# Designing a nanobody against ribosomal protein eL18

The target is large ribosomal subunit protein eL18 from Candidatus Micrarchaeota.

Target sequence: MKHEKDNQLLRSLIGDLLKTEKPLWIKVAYELSKPRRKRIEVNLSKIDAFANDDETILVPGKVLGSGNVSKKVTVAAFSFSESAKQLISMAGGKAMTIESLRKTNPEGKGVTIIK

Starting nanobody, numbered sequentially along the chain: QVQLQESGGGLVQAGGSLRLSCTTSGRSLSNSLPSWFRQAPGEEREFVGAINWSEGRTYYADSVKGRFTISRDNAKNTFYLQMNSLKTEDTAVYYCAAVILPPGNRGEVSYYWGQGTQVTVSS

Predicted structure:
């Protein structure tokens, strides 16, 4: 059930991203097309180390709440742990879905992929 | 530099089967996501399915799941769309496409399209 729901969401997302024909979104679709064993998981500490304040970060996978984040960042990902969402919000940032970011930034301008 | 060419389109009766081919040339497909789209008259282009070339994992739109299968032949640089249990709603121009990423994530993503092949499903 959970795997099938995630697979349905992934299929729909990959198709939507490919339809954009924009370089950022196409690259995200490719990364998401990898099998579960190669699924990207990124800790907040890595995001904090590489991101700048007010930057928009995209993780084509899951964001985990390990470590801290002190920078105010907008983070889009396929999924988040609950602790990751809380820590991002506490630093003044925003956690969102990849689809939500695509809708508000269809060109993908100013988005940095961390994986 | 990459060229894609569809073949295998045509007229088929509802309930029938048809196999489309997309032959690619010019670059390795090892870092690619070959895909199929379709477009019916007056409608926007619709995602049909994709295959991660190196991993072999496939993804399908809900409208075709269980009826369509994507496969690949590494030796021929070709990927296929096997369409079974065809319905009149499947009538469209079918396009193959491929996302190709440079090795090591360096450089820009390239996205290539074929010219399309007509599939018509009669009742």
């Amino acid at each position: 059930m959970k795997h099938e729901k995630d697979n349905q969401l992934l299929r729909s997302l990959i198709g939507d991203l490919l339809k954009t024909e924009k370089p950022l979104w196409i690259k995200v679709a490719y990364e998401l097309s990898k099998p579960r064993r190669k699924r990207i998981e990124v800790n907040l500490s890595k995001i904090d180390a590489f991101a700048n304040d007010d930057e928009t970060i995209l993780v084509p996978g899951k964001v985990l709440g390990s470590g801290n984040v002190s920078k105010k960042v907008t983070v889009a990902a396929f999924s988040f742990s609950e602790s990751a969402k809380q820590l991002i919000s506490m630093a003044g940032g925003k956690a969102m879905t990849i689809e939500s970011l695509r809708k508000t930034n269809p060109e993908g301008k100013g988005v940095t992929i961390i994986k | 530099q990459v060229q894609l060419q569809e073949s295998g389109g045509g007229l088929v009766q509802a309930g029938g089967s048809l196999r489309l081919s997309c032959t690619t040339s010019g670059r390795s497909l090892s870092n690619s996501l070959p895909s199929w789209f379709r477009q019916a008259p007056g409608e926007e282009r619709e995602f049909v399915g994709a295959i991660n070339w190196s991993e072999g994992r496939t993804y399908y739109a809900d409208s075709v799941k269980g009826r369509f299968t994507i496969s690949r032949d590494n030796a021929k640089n070709t990927f296929y769309l096997q369409m079974n249990s065809l319905k009149t709603e499947d009538t469209a121009v079918y396009y193959c496409a491929a996302v190709i990423l440079p090795p090591g994530n360096r450089g820009e993503v390239s996205y290539y399209w074929g010219q399309g092949t007509q599939v018509t499903v009669s009742s």

None of these binders has been made or tested, so every structure and outcome is a prediction.

## The edges of CDR1 and CDR3

Trial 1 makes the change Ser32Ala in CDR1, and the variant ranks worse than the starting design, which remains the incumbent, or best design so far. The binder's Ser32 only grazes target Tyr30, yet with alanine there the complex cannot be modelled with confidence. So faint a contact does not explain the result, although the lost hydroxyl may help to shape the loop.

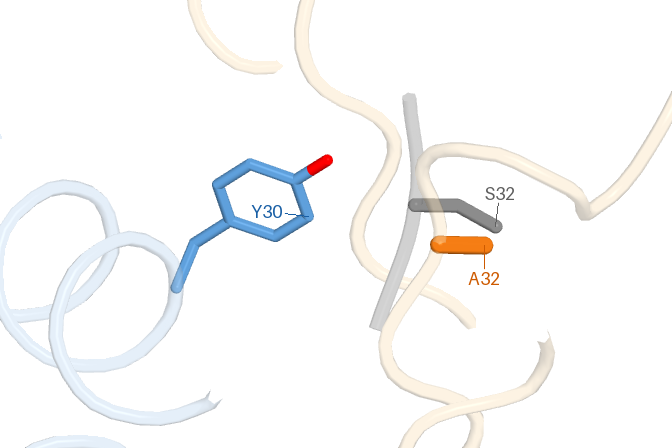
Ser32Ala beside target Tyr30, with the old side chain in gray, the new one in orange and the target in blue. Dashes in these pictures mark polar contacts in a single prediction; the text follows the consensus of the predictions, so the two can differ.

Trial 2, Ser30Asp/Tyr111Arg, is predicted to be harmful. In the incumbent, Ser30 of CDR1 has no lasting contact with the target, while Tyr111 of CDR3 lies against target Glu21 and Ile26. The variant has no reliable placement on the target. Two new charges arrive together, so this trial cannot assign the damage to either, and both are discarded.

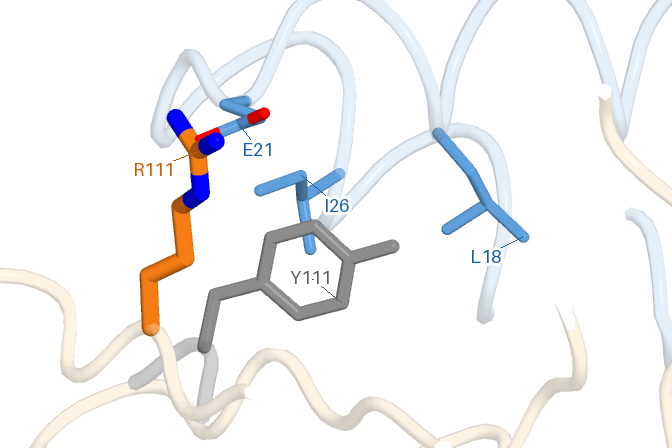
Tyr111Arg with target Leu18, Glu21 and Ile26, the variant superimposed on the earlier design's pose.

In trial 3, the CDR3 change Asn105Glu ranks worse. The binder's Asn105 brushes target Lys27, so a glutamate might seem well placed to form a salt bridge. Instead, no convincing binding arrangement emerges, and asparagine stays. An opposite charge nearby is not enough to make a change useful.

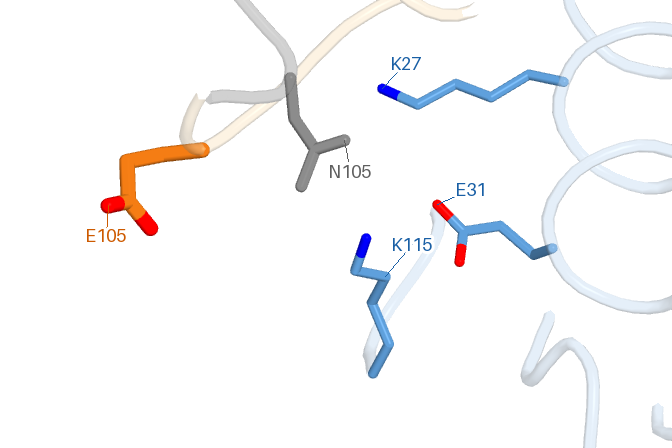
Asn105Glu with target Lys27, Glu31 and Lys115, the variant superimposed on the earlier design's pose.

## CDR3 and the surface around target Ile26

Trial 4 introduces Tyr111Lys, and the modelled interaction gets stronger. The binder's tyrosine rests against target Glu21 and Ile26, whereas the lysine keeps the Ile26 contact and donates hydrogen bonds to the backbone of target Leu18 and Thr20. Its flexible carbon chain can plausibly cover the isoleucine while its amino group reaches the carbonyl oxygens.

Nearby, binder Trp113 exchanges packing against target Glu21 for a hydrogen bond to it. Binder Arg45 loses its salt bridge to the same glutamate, and binder Arg57 no longer sits closely against target Pro35. The Lys111 design becomes the incumbent.

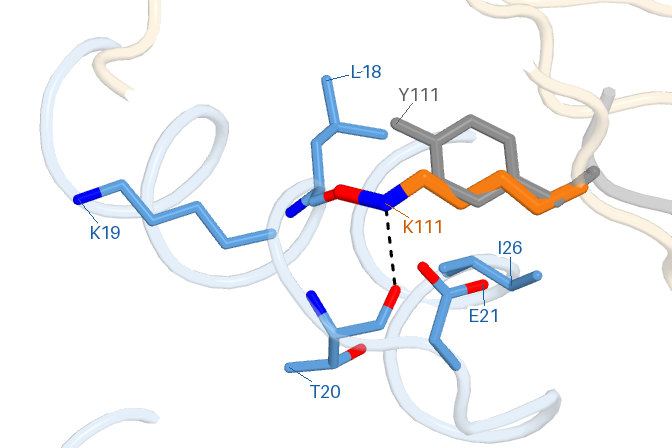
Tyr111Lys with target Leu18, Lys19, Thr20, Glu21 and Ile26.

Trial 5, Lys111Arg, ranks worse. Arginine lies against target Glu21 and Ile26 without reproducing the lysine's backbone hydrogen bonds. The binder also shifts, and its Leu33, Glu55 and Tyr59 lose their packing against target Ser33, Lys38 and Leu10, respectively. Since the charge is unchanged, shape is the likelier cause: the broad guanidinium group may not fit where a slimmer side chain does. Lys111 is retained.

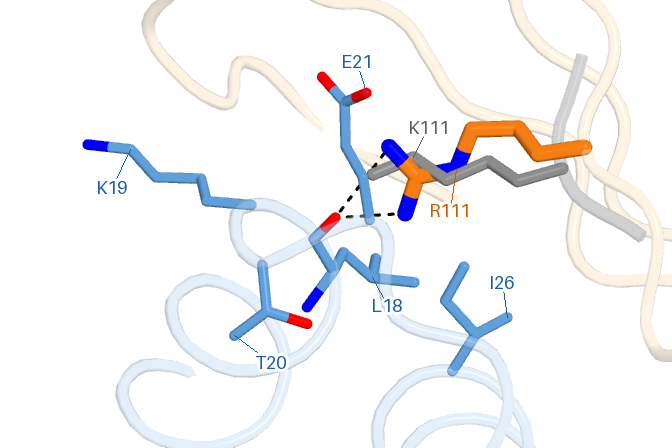
Lys111Arg with target Leu18, Lys19, Thr20, Glu21 and Ile26.

## Around target Tyr30 and Ser33

With Leu101Pro in trial 6, the modelled interaction gets weaker. At this CDR3 position, both leucine and proline touch target Tyr30. Elsewhere, binder Phe47 gains a contact with target Lys19, while binder Tyr59 loses one with target Leu10. Proline restricts the backbone and offers less hydrophobic reach, either of which could account for the result. The incumbent keeps its leucine.

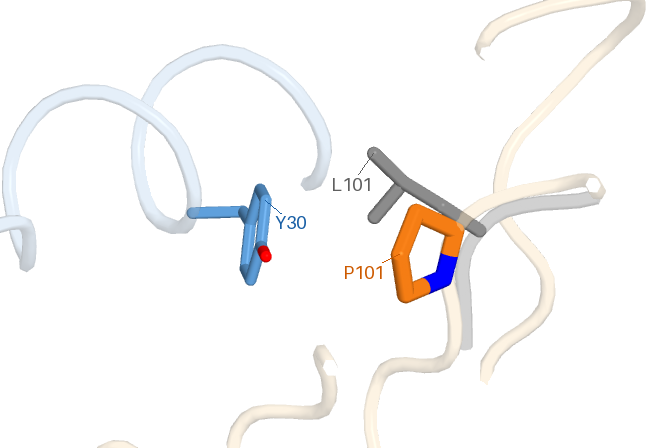
Leu101Pro beside target Tyr30.

Trial 7 makes the CDR1 change Asn31Asp, which ranks far worse and is dropped. The binder's Asn31 only skims target Tyr30, and aspartate is almost the same size, yet the variant cannot be placed with confidence. The contacts do not explain so large an effect, though the added negative charge or the lost hydrogen-bond donor may disturb the loop.

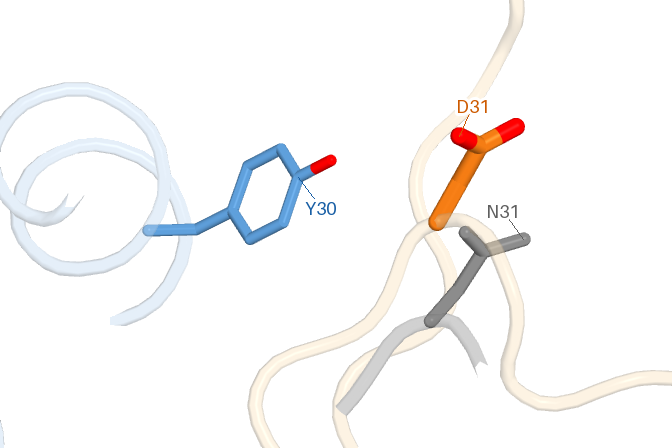
Asn31Asp beside target Tyr30.

Tyr59Asn, in trial 8, is predicted to be very harmful. This CDR2 tyrosine spreads across target Leu10, Arg11, Ile14 and Ser33, and also hydrogen-bonds to the backbone of that serine. With asparagine, no dependable model of the complex remains. A short amide probably cannot replace a ring that covers nonpolar surface while holding a hydroxyl out to the backbone. Tyr59 stays.

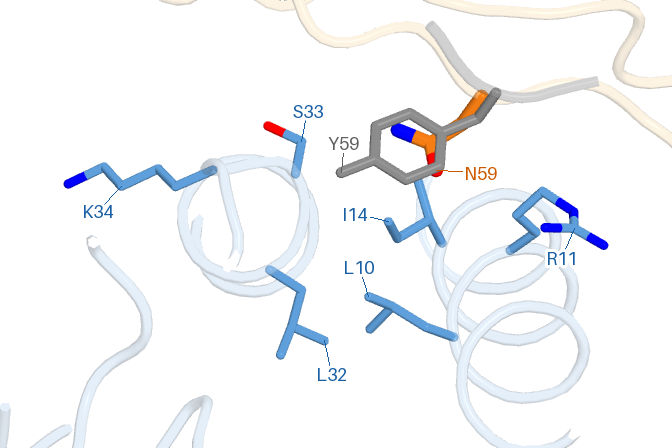
Tyr59Asn with target Leu10, Arg11, Ile14, Leu32, Ser33 and Lys34.

Trial 9 combines changes in CDR2 and CDR3, Arg57Asn/Asn105Trp, and ranks better. The incumbent's Arg57 makes only glancing contact with target Asn7, Ser33, Lys34 and Pro35. Its replacement hydrogen-bonds to the backbone of target Ser33 and settles against Pro35. Binder Asn105 has no persistent partner in the incumbent, and the tryptophan just reaches target Lys27. Meanwhile, binder Phe37 loses contact with target Lys19.

The new hydrogen bond, along with the removal of a positive charge beside a basic target loop, is an attractive explanation. Neither change is tested alone, however, so the credit belongs to the pair. Both join Lys111 in the new incumbent.

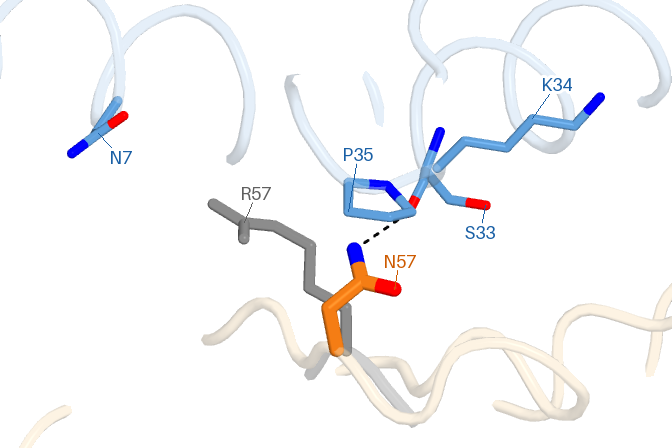
Arg57Asn with target Asn7, Ser33, Lys34 and Pro35.

Trial 10 applies Leu101Pro to this new background, where it is predicted to be harmful. The binder's leucine leans on target Tyr30, but the proline holds no stable contact. Binder Phe37, Trp105 and Glu108 pick up contacts with target Lys19, Tyr30 and Pro23, respectively, evidently without making up the difference. Leucine is kept. Proline fares worse whether or not it reaches the target's tyrosine, which suggests that loop geometry or the quality of the packing matters.

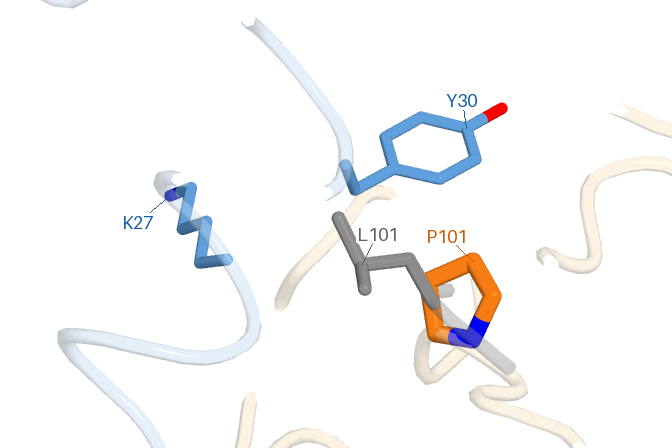
Leu101Pro with target Lys27 and Tyr30.

In trial 11, Asn52Asp/Gly104Tyr ranks far worse. The incumbent's Asn52, in CDR2, nestles against target Ser33 and hydrogen-bonds to it, while Gly104, in CDR3, has no regular contact with the target. The variant's position on the target is uncertain. Aspartate removes a hydrogen-bond donor and tyrosine takes away glycine's backbone freedom, so either could be responsible. Neither is carried forward.

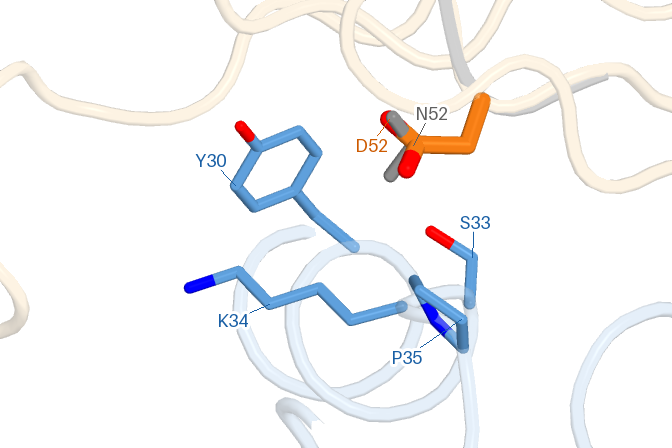
Asn52Asp with target Tyr30, Ser33, Lys34 and Pro35, the variant superimposed on the earlier design's pose.

Trial 12 tests Asn52His, and the modelled interaction weakens. Histidine touches a wider stretch of the target, Tyr30, Ser33 and Lys34, but lacks the asparagine's hydrogen bond to Ser33. Binder Phe37 regains target Lys19, while binder Leu33 parts from target Ala29. A well-placed hydrogen bond appears to be worth more here than broader contact, and Asn52 remains.

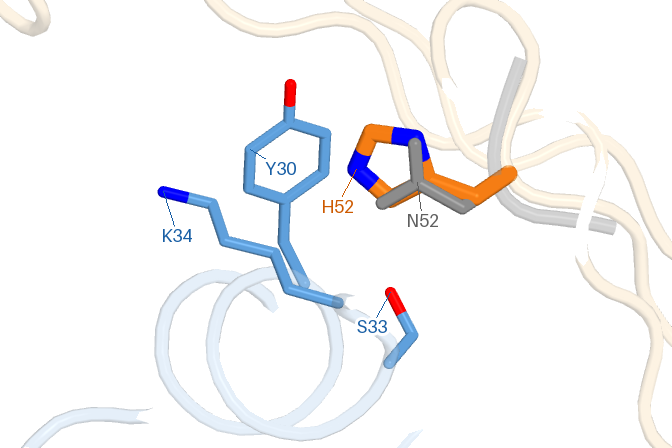
Asn52His with target Tyr30, Ser33 and Lys34.

## CDR3 beside target Leu18 and Glu21

Trial 13, Lys111Met, is predicted to be helpful. In the incumbent, Lys111 hydrogen-bonds to the backbone of target Leu18, forms a salt bridge with target Glu21 and touches target Ile26. Methionine gives up the polar interactions and fits against those same residues.

Positive charge is therefore not required at this position. Lysine and methionine share a slender, flexible chain, which may suit the site better than the flat groups of tyrosine and arginine. Methionine may also avoid the cost of stripping water from a charge next to hydrophobic side chains. Met111 enters the incumbent alongside Asn57 and Trp105.

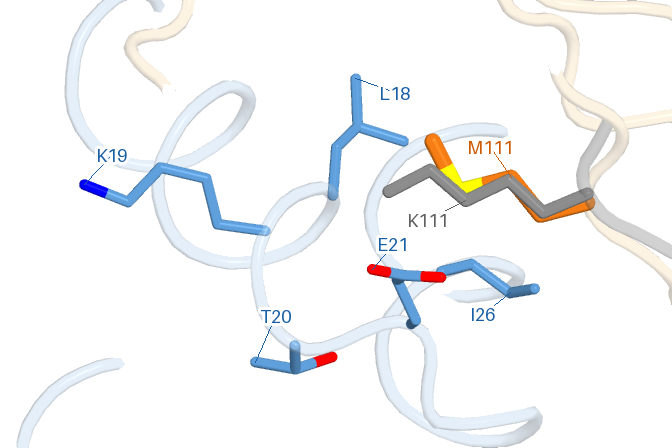
Lys111Met with target Leu18, Lys19, Thr20, Glu21 and Ile26.

## The CDR2 face and its neighbors

In trial 14, Asn52Ser/Asn57Trp makes the modelled interaction much weaker. Both binder asparagines hydrogen-bond to target Ser33, and neither replacement does: the serine touches target Tyr30, and the tryptophan keeps only the contact with target Pro35.

The binder shifts, so that its Leu33 leaves target Ala29 and Ser33 and its Phe47 leaves target Gly15. Binder Tyr59 now reaches target Leu18, binder Trp105 meets target Phe50, and binder Arg106 hydrogen-bonds to the backbone of that phenylalanine. These gains apparently cannot replace the original fit. The effects of the two changes cannot be separated, and both are discarded.

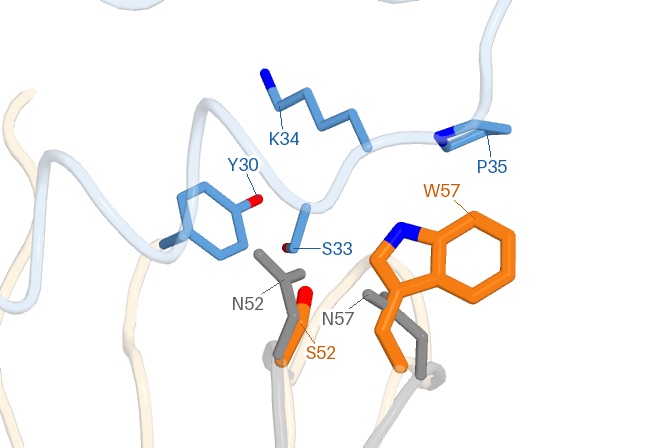
Asn52Ser/Asn57Trp with target Tyr30, Ser33, Lys34 and Pro35, the old binder superimposed on the new pose.

Trial 15 makes Asn52Asp alone, and it ranks worse. The binder adopts a different pose, without the asparagine's hydrogen bond to target Ser33. The aspartate instead forms a salt bridge with target Lys27 and touches Tyr30, while lying near the like charge of target Glu31. This salt bridge belongs to a rearranged complex, so it cannot be read as an addition to the old interface. The incumbent keeps Asn52, whose neutral amide seems to help set the binder's orientation.

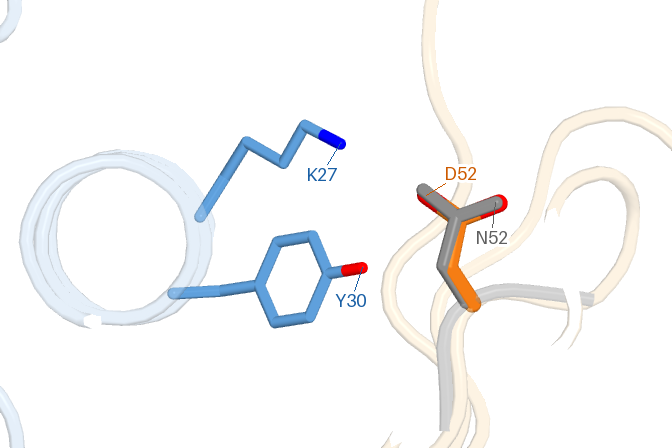
Asn52Asp with target Lys27 and Tyr30, the old binder superimposed on the new pose.

Trial 16, Ser32Asn/Tyr59Ala, is predicted to be harmful. Binder Asn32 makes fuller contact with target Tyr30 than the serine does. Binder Ala59, however, retains only target Arg11, losing Leu10, Ile14 and Ser33 along with the backbone hydrogen bond. The binder's Leu33, Phe47 and Asn52 also lose packing against target Ala29, Leu18 and Ser33, respectively, although its Arg45 gains a backbone hydrogen bond with target Lys19. Loss of the ring is the likelier cause, given trial 8, but the pairing leaves this unproven. The incumbent stands.

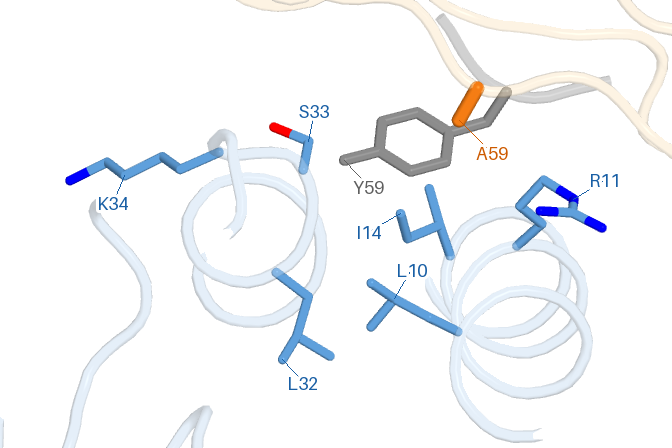
Tyr59Ala with target Leu10, Arg11, Ile14, Leu32, Ser33 and Lys34.

## The interface as a whole

The best design is the one from trial 13, which differs from the start by Arg57Asn/Asn105Trp/Tyr111Met. It ranks far better than the starting nanobody, and its interface is predicted with confidence.

Final sequence: QVQLQESGGGLVQAGGSLRLSCTTSGRSLSNSLPSWFRQAPGEEREFVGAINWSEGNTYYADSVKGRFTISRDNAKNTFYLQMNSLKTEDTAVYYCAAVILPPGWRGEVSMYWGQGTQVTVSS

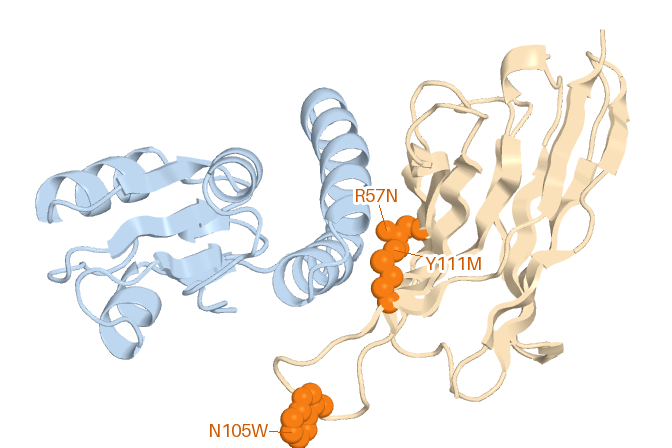
The whole final complex, with the target in pale blue, the binder in pale orange and the side chains that differ from the start as orange spheres.

The predictions favor a binder that surrounds target Ser33 with hydrogen bonds from CDR2. Binder position 52 prefers asparagine to histidine or aspartate, and position 59 favors a tyrosine that also covers target Leu10, Arg11 and Ile14. Asparagine at binder position 57 fits this network, although its benefit is seen only together with Trp105.

Nonpolar contacts carry much of the remaining modelled interface. Binder Leu33, Phe37 and Phe47 gather around target Leu18, binder Val99 and Val109 cover target Ile26, and binder Leu101 meets target Tyr30. At binder position 111, a slender, flexible side chain is favored, with methionine the best of those tried. Around the rim, binder Glu55 pairs with target Arg37 and Lys38, binder Asp62 with target Arg11, and binder Trp113 with target Glu21, though no trial changes these rim positions.

The predictions disfavor shrinking the binder's Tyr59, or placing proline at 101 or arginine at 111. They also disfavor aspartate at 31, alanine at 32 and glutamate at 105, even though those binder positions hardly meet the target. Above all, they favor keeping the hydrogen bonds to target Ser33 and the packing beside them over gaining new contacts at their expense.